# Mutating an antibody against a small FAD-binding domain

The surface this antibody covers is a patch of hydrophobic side chains and exposed backbone, running across several strands to the start of a short helix and bordered by loops and charged residues. It belongs to the FAD-binding FR-type domain in the electron transfer subunit of a probable dihydroorotate dehydrogenase B (NAD(+)) from Methanocaldococcus jannaschii.

Target: EKPVICRIKEIIEESPTVKTFVVDKDFDFKPGQFAMLWLPGVDEKPFGFSSKNSFSVARVGEFTKKMHELKEGDIIGVRGPYGTYFEP

Starting antibody Fv: VH: QVQLVQSGAEVKKPGSSVKVSCKASGGSISNQLISWVRQAPGQGLEWMGWILPIPGHTNYAQKFQGRVIITADESSNTAYMELNSLKSEDTAVYYCAKMDNGKAGSLSPLLTFYFDIWGQGTMVTVSS VL: DIVLTQTPLSLPVSLGDQASISCRSSQSLVYVDGNYSLHWYLQKPGQSPKLLIYKASNRFSGVPDRFSGSGSGTDFTLKISRVEAEDLGVYFCSQSLTDYAITFGAGTKLELK

Predicted starting complex, target first:
Amino acid sequence: EKPVICRIKEIIEESPTVKTFVVDKDFDFKPGQFAMLWLPGVDEKPFGFSSKNSFSVARVGEFTKKMHELKEGDIIGVRGPYGTYFEP
Amino acid sequence: QVQLVQSGAEVKKPGSSVKVSCKASGGSISNQLISWVRQAPGQGLEWMGWILPIPGHTNYAQKFQGRVIITADESSNTAYMELNSLKSEDTAVYYCAKMDNGKAGSLSPLLTFYFDIWGQGTMVTVSS
Amino acid sequence: DIVLTQTPLSLPVSLGDQASISCRSSQSLVYVDGNYSLHWYLQKPGQSPKLLIYKASNRFSGVPDRFSGSGSGTDFTLKISRVEAEDLGVYFCSQSLTDYAITFGAGTKLELK
């Protein structure tokens, strides 16, 4: 129930409005599942997994703008996976 | 398939509270986002908020912040919406709905949410 | 909050007509790669809403191919190529872009002339 505390290892600028955050812990997930990303002192919102240890965030609102201010070495919390999935 | 069955109609006085239940069958709500949406007679749809039942994290529409409490009980597979300080303007059908997410590809991390399964609705009438 | 403006609010038709419903957003609903946070629902009289189209143009399971969605940026359209009696009701657009707060358009009532 507690978020897994992760340190950001790398931030990849995919485009002017999208960043990928690579963290120092791995997560198992199935296609279609999401994680809750927690910014300490701010809020927690759902995001898809871009890999076992990375999340891509489009800057589209106040939470995601704050996510885009993060730097390598910063701390976030991760919960999950959540959601339904489809298996072919 | 997941189905959402809501509690029965309620008649309430102004200033009171109402708590509507939404019981899921055919699947667990524990790892799903559940929204509450209302519709006043002859009006459109108005989103009130969602909950992720474990650990109970909520996101409320600004209009309802401070008056709505959305909760869930994993053991009974039921979500609840409580609306306080009722006014005649709160007369509406209240729906619960299961959220699903779309992605741009099989592993796309960017999400959008839509409501794929809706409860039958609960009429709440607020009258003096 | 993102405002969704639907036009027209009422659309009288004859069976067999093509129908076109507009949803305009107060800001762009684009994600990267051209995906849009814009969805369409139909509420038939006396029923709960049901999903028709997700991500602007994807038909939900069981939705007939006479329904199609299109649009980009701020301007989106739902089309029905040949209206049938079962298509009558109120159509709503919705979005979940900014911080996953959902808003709906006011609705478009598709009704017989």

All structures and outcomes here are computed, and none has been measured. Heavy and light chain residues carry the prefixes H: and L:, target residues have no prefix, and numbering is sequential along each chain.

At the outset, H:L111 and H:F113 in CDR-H3 cover F34 and P46. CDR-H1 and CDR-H2 meet Y82, while CDR-L3 reaches the helix at E62 and F63. Each variant is built on, and compared with, the best design so far, called the parent sequence.

## H:K103->L + L:D99->Q

This variant scores below the parent sequence. The CDR-H3 leucine finds G32, where lysine had no steady partner. In CDR-L3, however, glutamine turns to P46, giving up the aspartate's hydrogen bonds to the E62 and F63 backbone. A small carboxylate suits the free amide groups at the start of a helix, so its loss may be the cost.

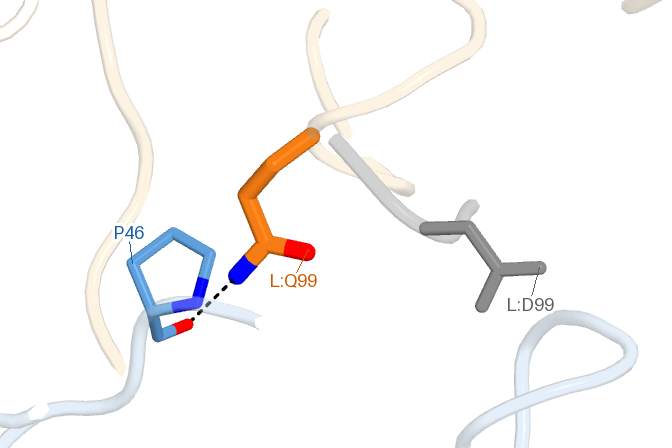
L:D99->Q near P46, with the old binder overlaid on the new pose, the old side chain gray, the new one orange and target residues blue. Each close-up shows one of several predicted models, with close polar atoms joined by dashes; a bond that most other predictions lack is treated as absent in the text.

## H:S106->A + L:Y100->E

The pair is predicted to destabilize the complex. Glutamate makes a salt bridge with K45 but loses the tyrosine's packing and backbone hydrogen bond at P46, and an exposed ion pair may be poor compensation. In CDR-H3, alanine drops the serine's faint contact with P31 and G32.

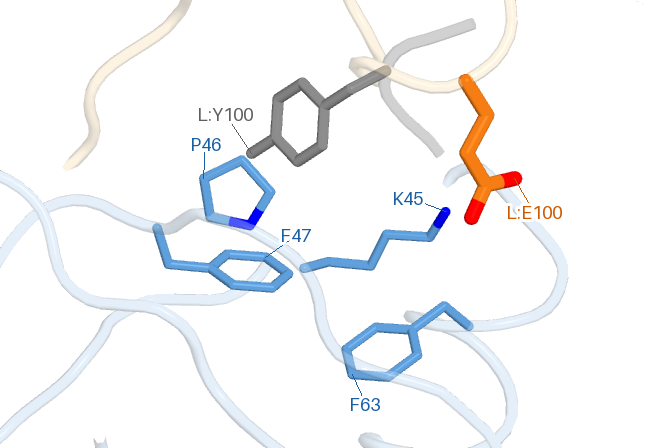
L:Y100->E with K45, P46, F47 and F63.

## H:H57->D + L:Y100->F

Together these score below the parent sequence. The CDR-H2 histidine lies against M36 and hydrogen-bonds to the E44 backbone. Aspartate pairs with R79 instead, but sits close to the like-charged E44, which probably repels it. Phenylalanine, lacking the tyrosine hydroxyl, moves from K45 and P46 to V60 and G61.

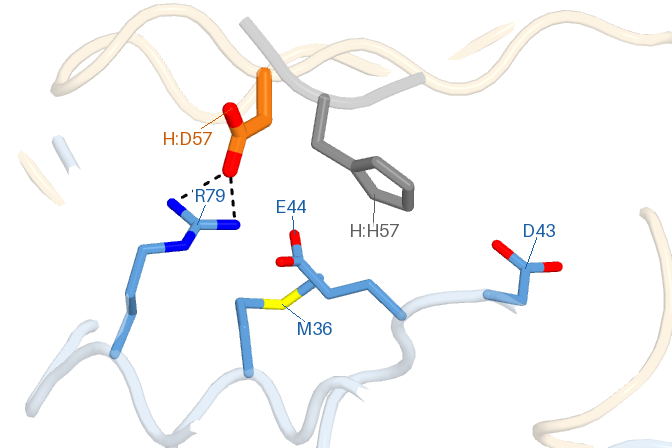
H:H57->D with M36, D43, E44 and R79.

## H:L52->Y + H:L107->Y

The variant scores far below the parent sequence, and no reliable binding arrangement emerges. H:L52 normally nestles against M36 and Y82, while H:L107 only grazes F29 and F49. Either tyrosine could be too bulky, but there are no trustworthy contacts to show which.

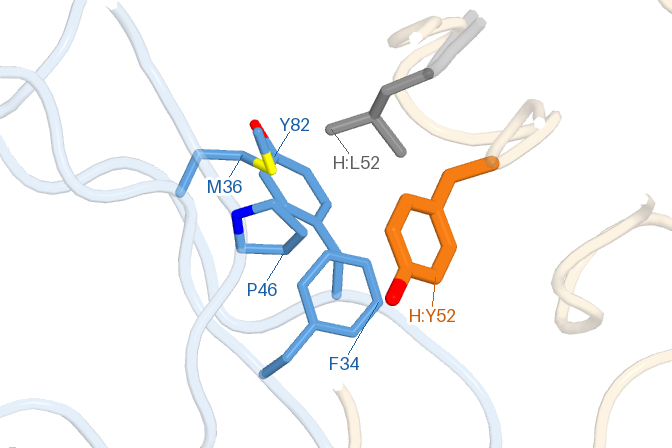
H:L52->Y with F34, M36, P46 and Y82.

## H:N101->R + H:L107->F + L:Y100->R

These mutations are predicted to destabilize the complex severely, again leaving the antibody's placement uncertain. The arginines replace residues that hydrogen-bond to the backbone of G32 and P46. Like the previous variant, this one puts a ring at H:107, which is suggestive but does not establish the cause.

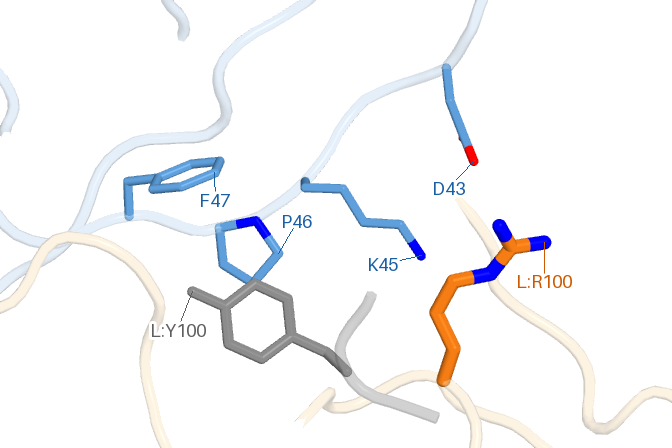
L:Y100->R with D43, K45, P46 and F47.

## H:K103->D + H:L110->V

This CDR-H3 pair scores below the parent sequence. Valine settles against S56, which leucine only brushed, and aspartate just reaches G32. The visible losses lie in CDR-H2, where H:P55 leaves R79 and H:H57 loses its M36 contact and E44 hydrogen bond. The local contacts alone do not explain the decline.

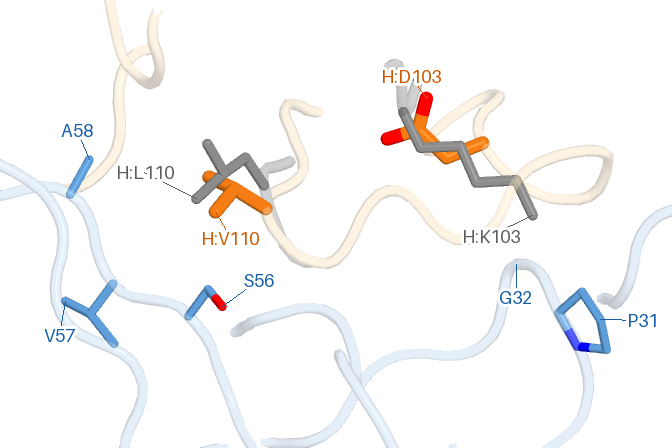
H:L110->V and H:K103->D with P31, G32, S56, V57 and A58.

## H:I54->A + H:D100->S + H:K103->N

The trio is predicted to stabilize the complex, and all three mutations enter the parent sequence. Hydrogen bonds from H:54 to Y82 and from H:100 to T84 disappear, and H:103 still has no steady partner. The gains are indirect: H:L52 adds F34, H:P55 adds Y82, and L:D99 bonds to the G61 backbone. Smaller side chains may let the loops seat better, though no single mutation can take the credit.

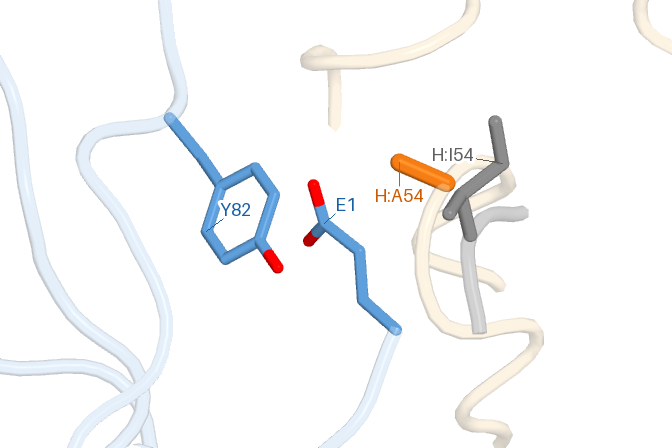
H:I54->A with E1 and Y82.

## H:L33->I + H:H57->K + H:N101->P

This combination scores below the new parent sequence. Isoleucine keeps the CDR-H1 contact with F34, and lysine forms a salt bridge with D43. Proline cannot donate the asparagine's hydrogen bond to G32, however, and L:D99 loses backbone bonds to G61 and T64 while gaining one to E62. Those losses may outweigh the new ion pair.

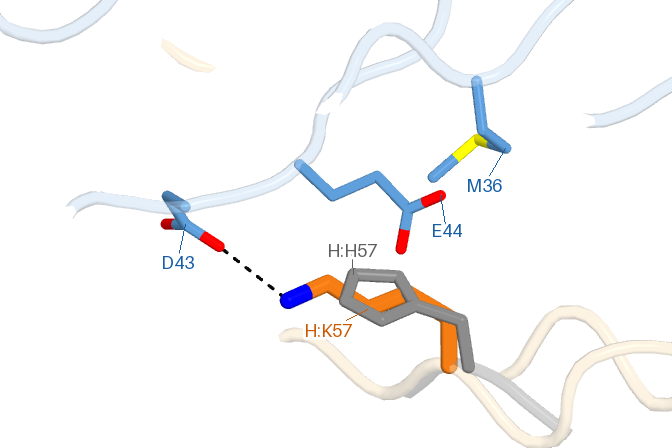
H:H57->K with M36, D43 and E44.

## H:F113->D + L:Y31->N

A large destabilization of the complex is predicted. The phenylalanine ring covers F34 and P46, whereas aspartate holds on to nothing, and the antibody shifts. The CDR-L1 asparagine merely skims A58. Placing a charge over the hydrophobic center is the likelier problem.

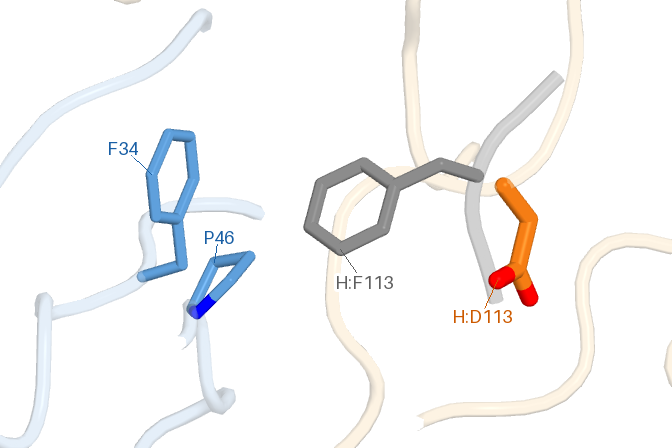
H:F113->D with F34 and P46.

## H:H57->K + H:Y114->V

This variant scores above the parent sequence, and both mutations are kept. Lysine again pairs with D43, retaining the M36 contact as it trades away the E44 backbone bond. In CDR-H3, valine meets F86, where tyrosine had no steady contact, and H:S100, L:Y54 and L:F60 gather around the same ring. The smaller residue plausibly opens a pocket between the chains. Since the lysine also appears in a lower-scoring variant, it does not guarantee a gain.

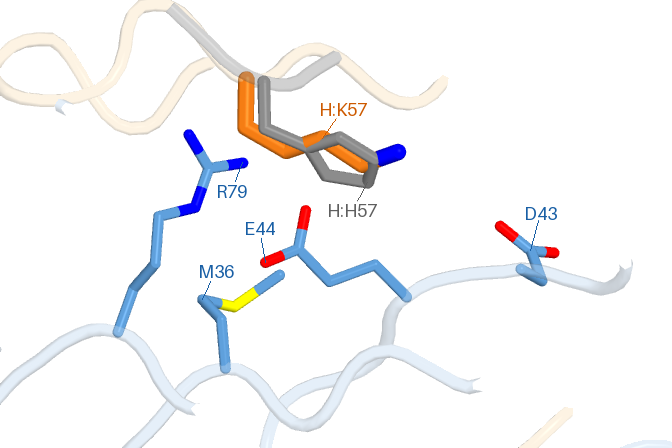
H:H57->K with M36, D43, E44 and R79.

## H:Q32->E + H:L52->M

The result is about level with the parent sequence, which stays as it is. In CDR-H1, glutamate preserves the glutamine's hydrogen bond to T84 but loses G83. Methionine keeps F34 and Y82 while letting go of M36, which H:W50 picks up. Both replacements are close in size to the originals, which may explain the tolerance.

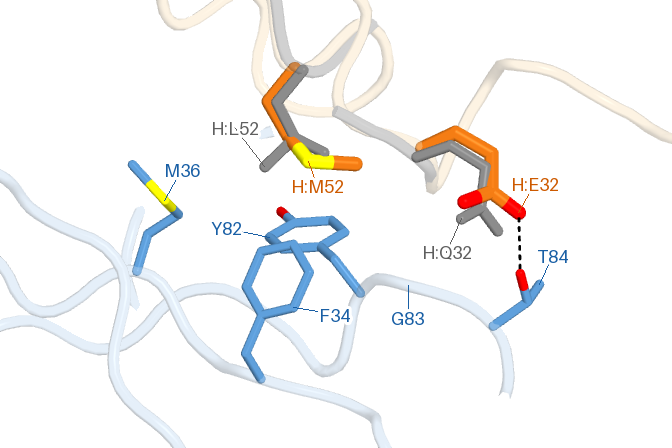
H:L52->M and H:Q32->E with F34, M36, Y82, G83 and T84.

## H:A54->F + H:S106->Y

These two score far below the parent sequence. Each ring gains contacts that its small predecessor largely lacked, phenylalanine with E1 and tyrosine with F29 and P31. Meanwhile, H:L52 loses F34, H:P55 loses Y82, and the bond from H:Q32 to T84 breaks. Bulk at the rim may pry the loops away from more valuable partners.

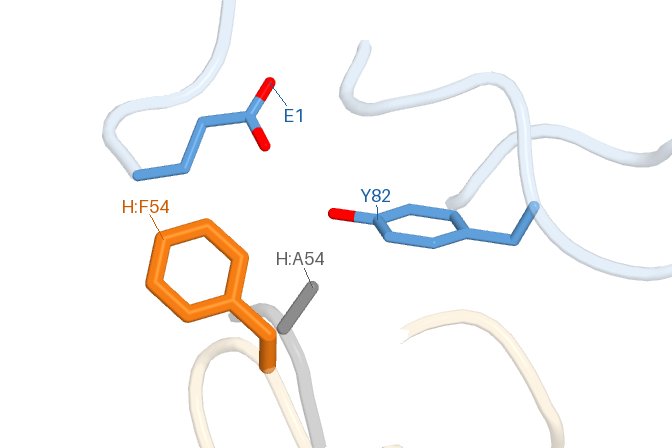
H:A54->F with E1 and Y82.

## H:N31->W + H:Q32->N + H:A104->W

The prediction is a strongly destabilized complex. The tryptophans keep their predecessors' partners: Y82 and G83 in CDR-H1, and Y85 and F86 in CDR-H3. The shorter asparagine bonds to the T84 backbone but loses the glutamine's packing. Both H:S100 and H:V114 lose F86, perhaps because H:W104 crowds the pocket.

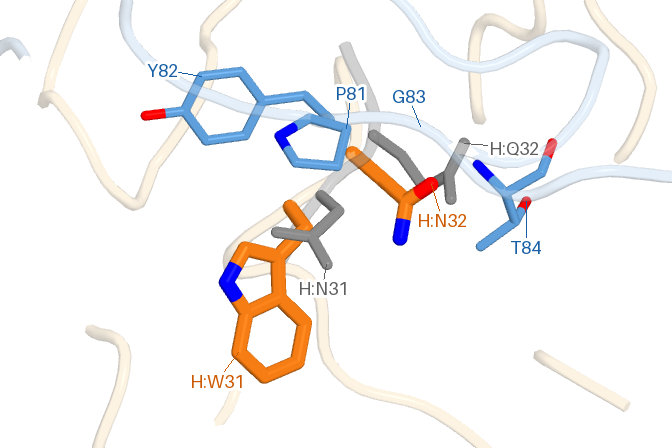
H:N31->W and H:Q32->N with P81, Y82, G83 and T84.

## H:P55->L + H:F113->Y + H:V114->F

This variant scores well below the parent sequence, a large drop. Leucine keeps the proline's contacts with R79 and Y82 and adds E1, but removes a rigid link from CDR-H2. Tyrosine holds P46 and loses F34. H:F114 still meets F86, though H:S100 no longer does. Modest disturbances at three sites may be adding up.

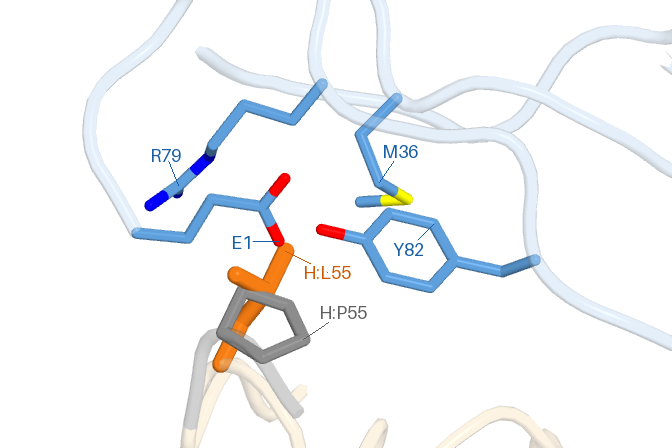
H:P55->L with E1, M36, R79 and Y82.

## H:P55->Q + H:F113->D

The pair is predicted to destabilize the complex sharply. Glutamine keeps R79 but exchanges Y82 for M36. Aspartate once more abandons F34 and P46, and the antibody shifts as before. Seeing this alongside two different mutations strengthens the case that H:113 needs its nonpolar ring.

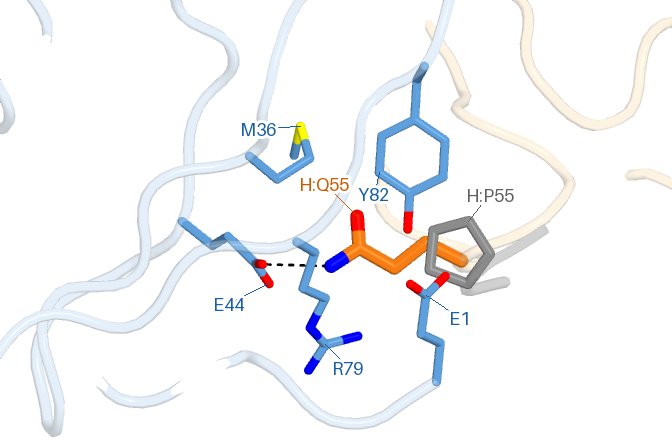
H:P55->Q with E1, M36, E44, R79 and Y82.

## H:P109->R + H:L111->S

This variant scores about the same as the parent sequence and is not carried forward. Arginine trades the proline's contacts with G48, S50 and S56 for a salt bridge to E14. Serine replaces the leucine's broad packing across F34, P46, F47 and G48 with a hydrogen bond to the G48 backbone. The new polar contacts may offset a surprisingly large loss of packing.

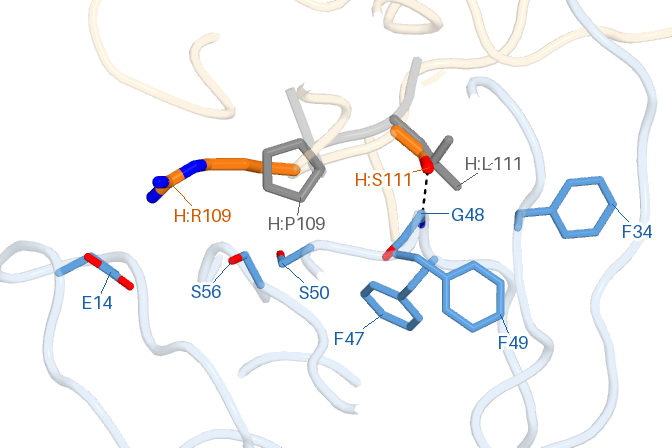
H:P109->R and H:L111->S with E14, F34, F47, G48, F49, S50 and S56.

## H:L107->N + H:L110->Y

Predicted to stabilize the complex, this pair joins the parent sequence. Tyrosine keeps the leucine's S56 contact and extends to V18, while asparagine, like the leucine before it, only brushes P31. Elsewhere, L:F60 gains P88. The ring's longer reach is a plausible explanation, although neither mutation is tested alone.

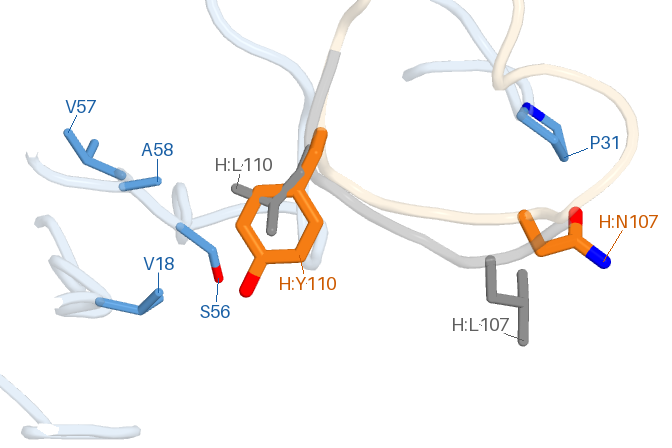
H:L110->Y and H:L107->N with V18, P31, S56, V57 and A58.

## What this target wants

That last variant is the best overall, scoring far above the starting antibody with a confidently predicted interface. It carries H:I54->A + H:H57->K + H:D100->S + H:K103->N + H:L107->N + H:L110->Y + H:Y114->V.

Final antibody Fv: VH: QVQLVQSGAEVKKPGSSVKVSCKASGGSISNQLISWVRQAPGQGLEWMGWILPAPGKTNYAQKFQGRVIITADESSNTAYMELNSLKSEDTAVYYCAKMSNGNAGSNSPYLTFVFDIWGQGTMVTVSS VL: DIVLTQTPLSLPVSLGDQASISCRSSQSLVYVDGNYSLHWYLQKPGQSPKLLIYKASNRFSGVPDRFSGSGSGTDFTLKISRVEAEDLGVYFCSQSLTDYAITFGAGTKLELK

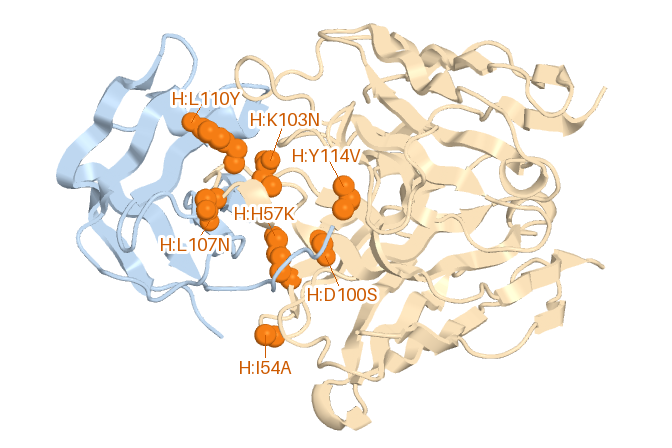
The whole final complex, with the target pale blue, the binder pale orange and the side chains changed from the start as orange spheres.

The predictions favor nonpolar cover over F34, M36, P46 and Y82, supplied by phenylalanine at H:113, leucine or perhaps methionine at H:52, and proline at H:55. H:L111 shares that job but appears replaceable in combination with H:P109->R. Around F86, they favor small residues at H:100, H:104 and H:114, leaving room for the light chain's aromatic rings. Tyrosine at H:110 suits the surface at V18 and S56.

On the polar border, the preferred designs keep aspartate at L:99 against the start of the helix, tyrosine at L:100 beside it, asparagine at H:101 for G32, and lysine at H:57 for D43.

The predictions disfavor a charge at H:113, an acid beside E44, and large rings at H:54, H:104, H:106 or H:107. Because every variant combines mutations, these preferences remain inferences. Across them, a new contact seems most useful when the existing hold on the target survives.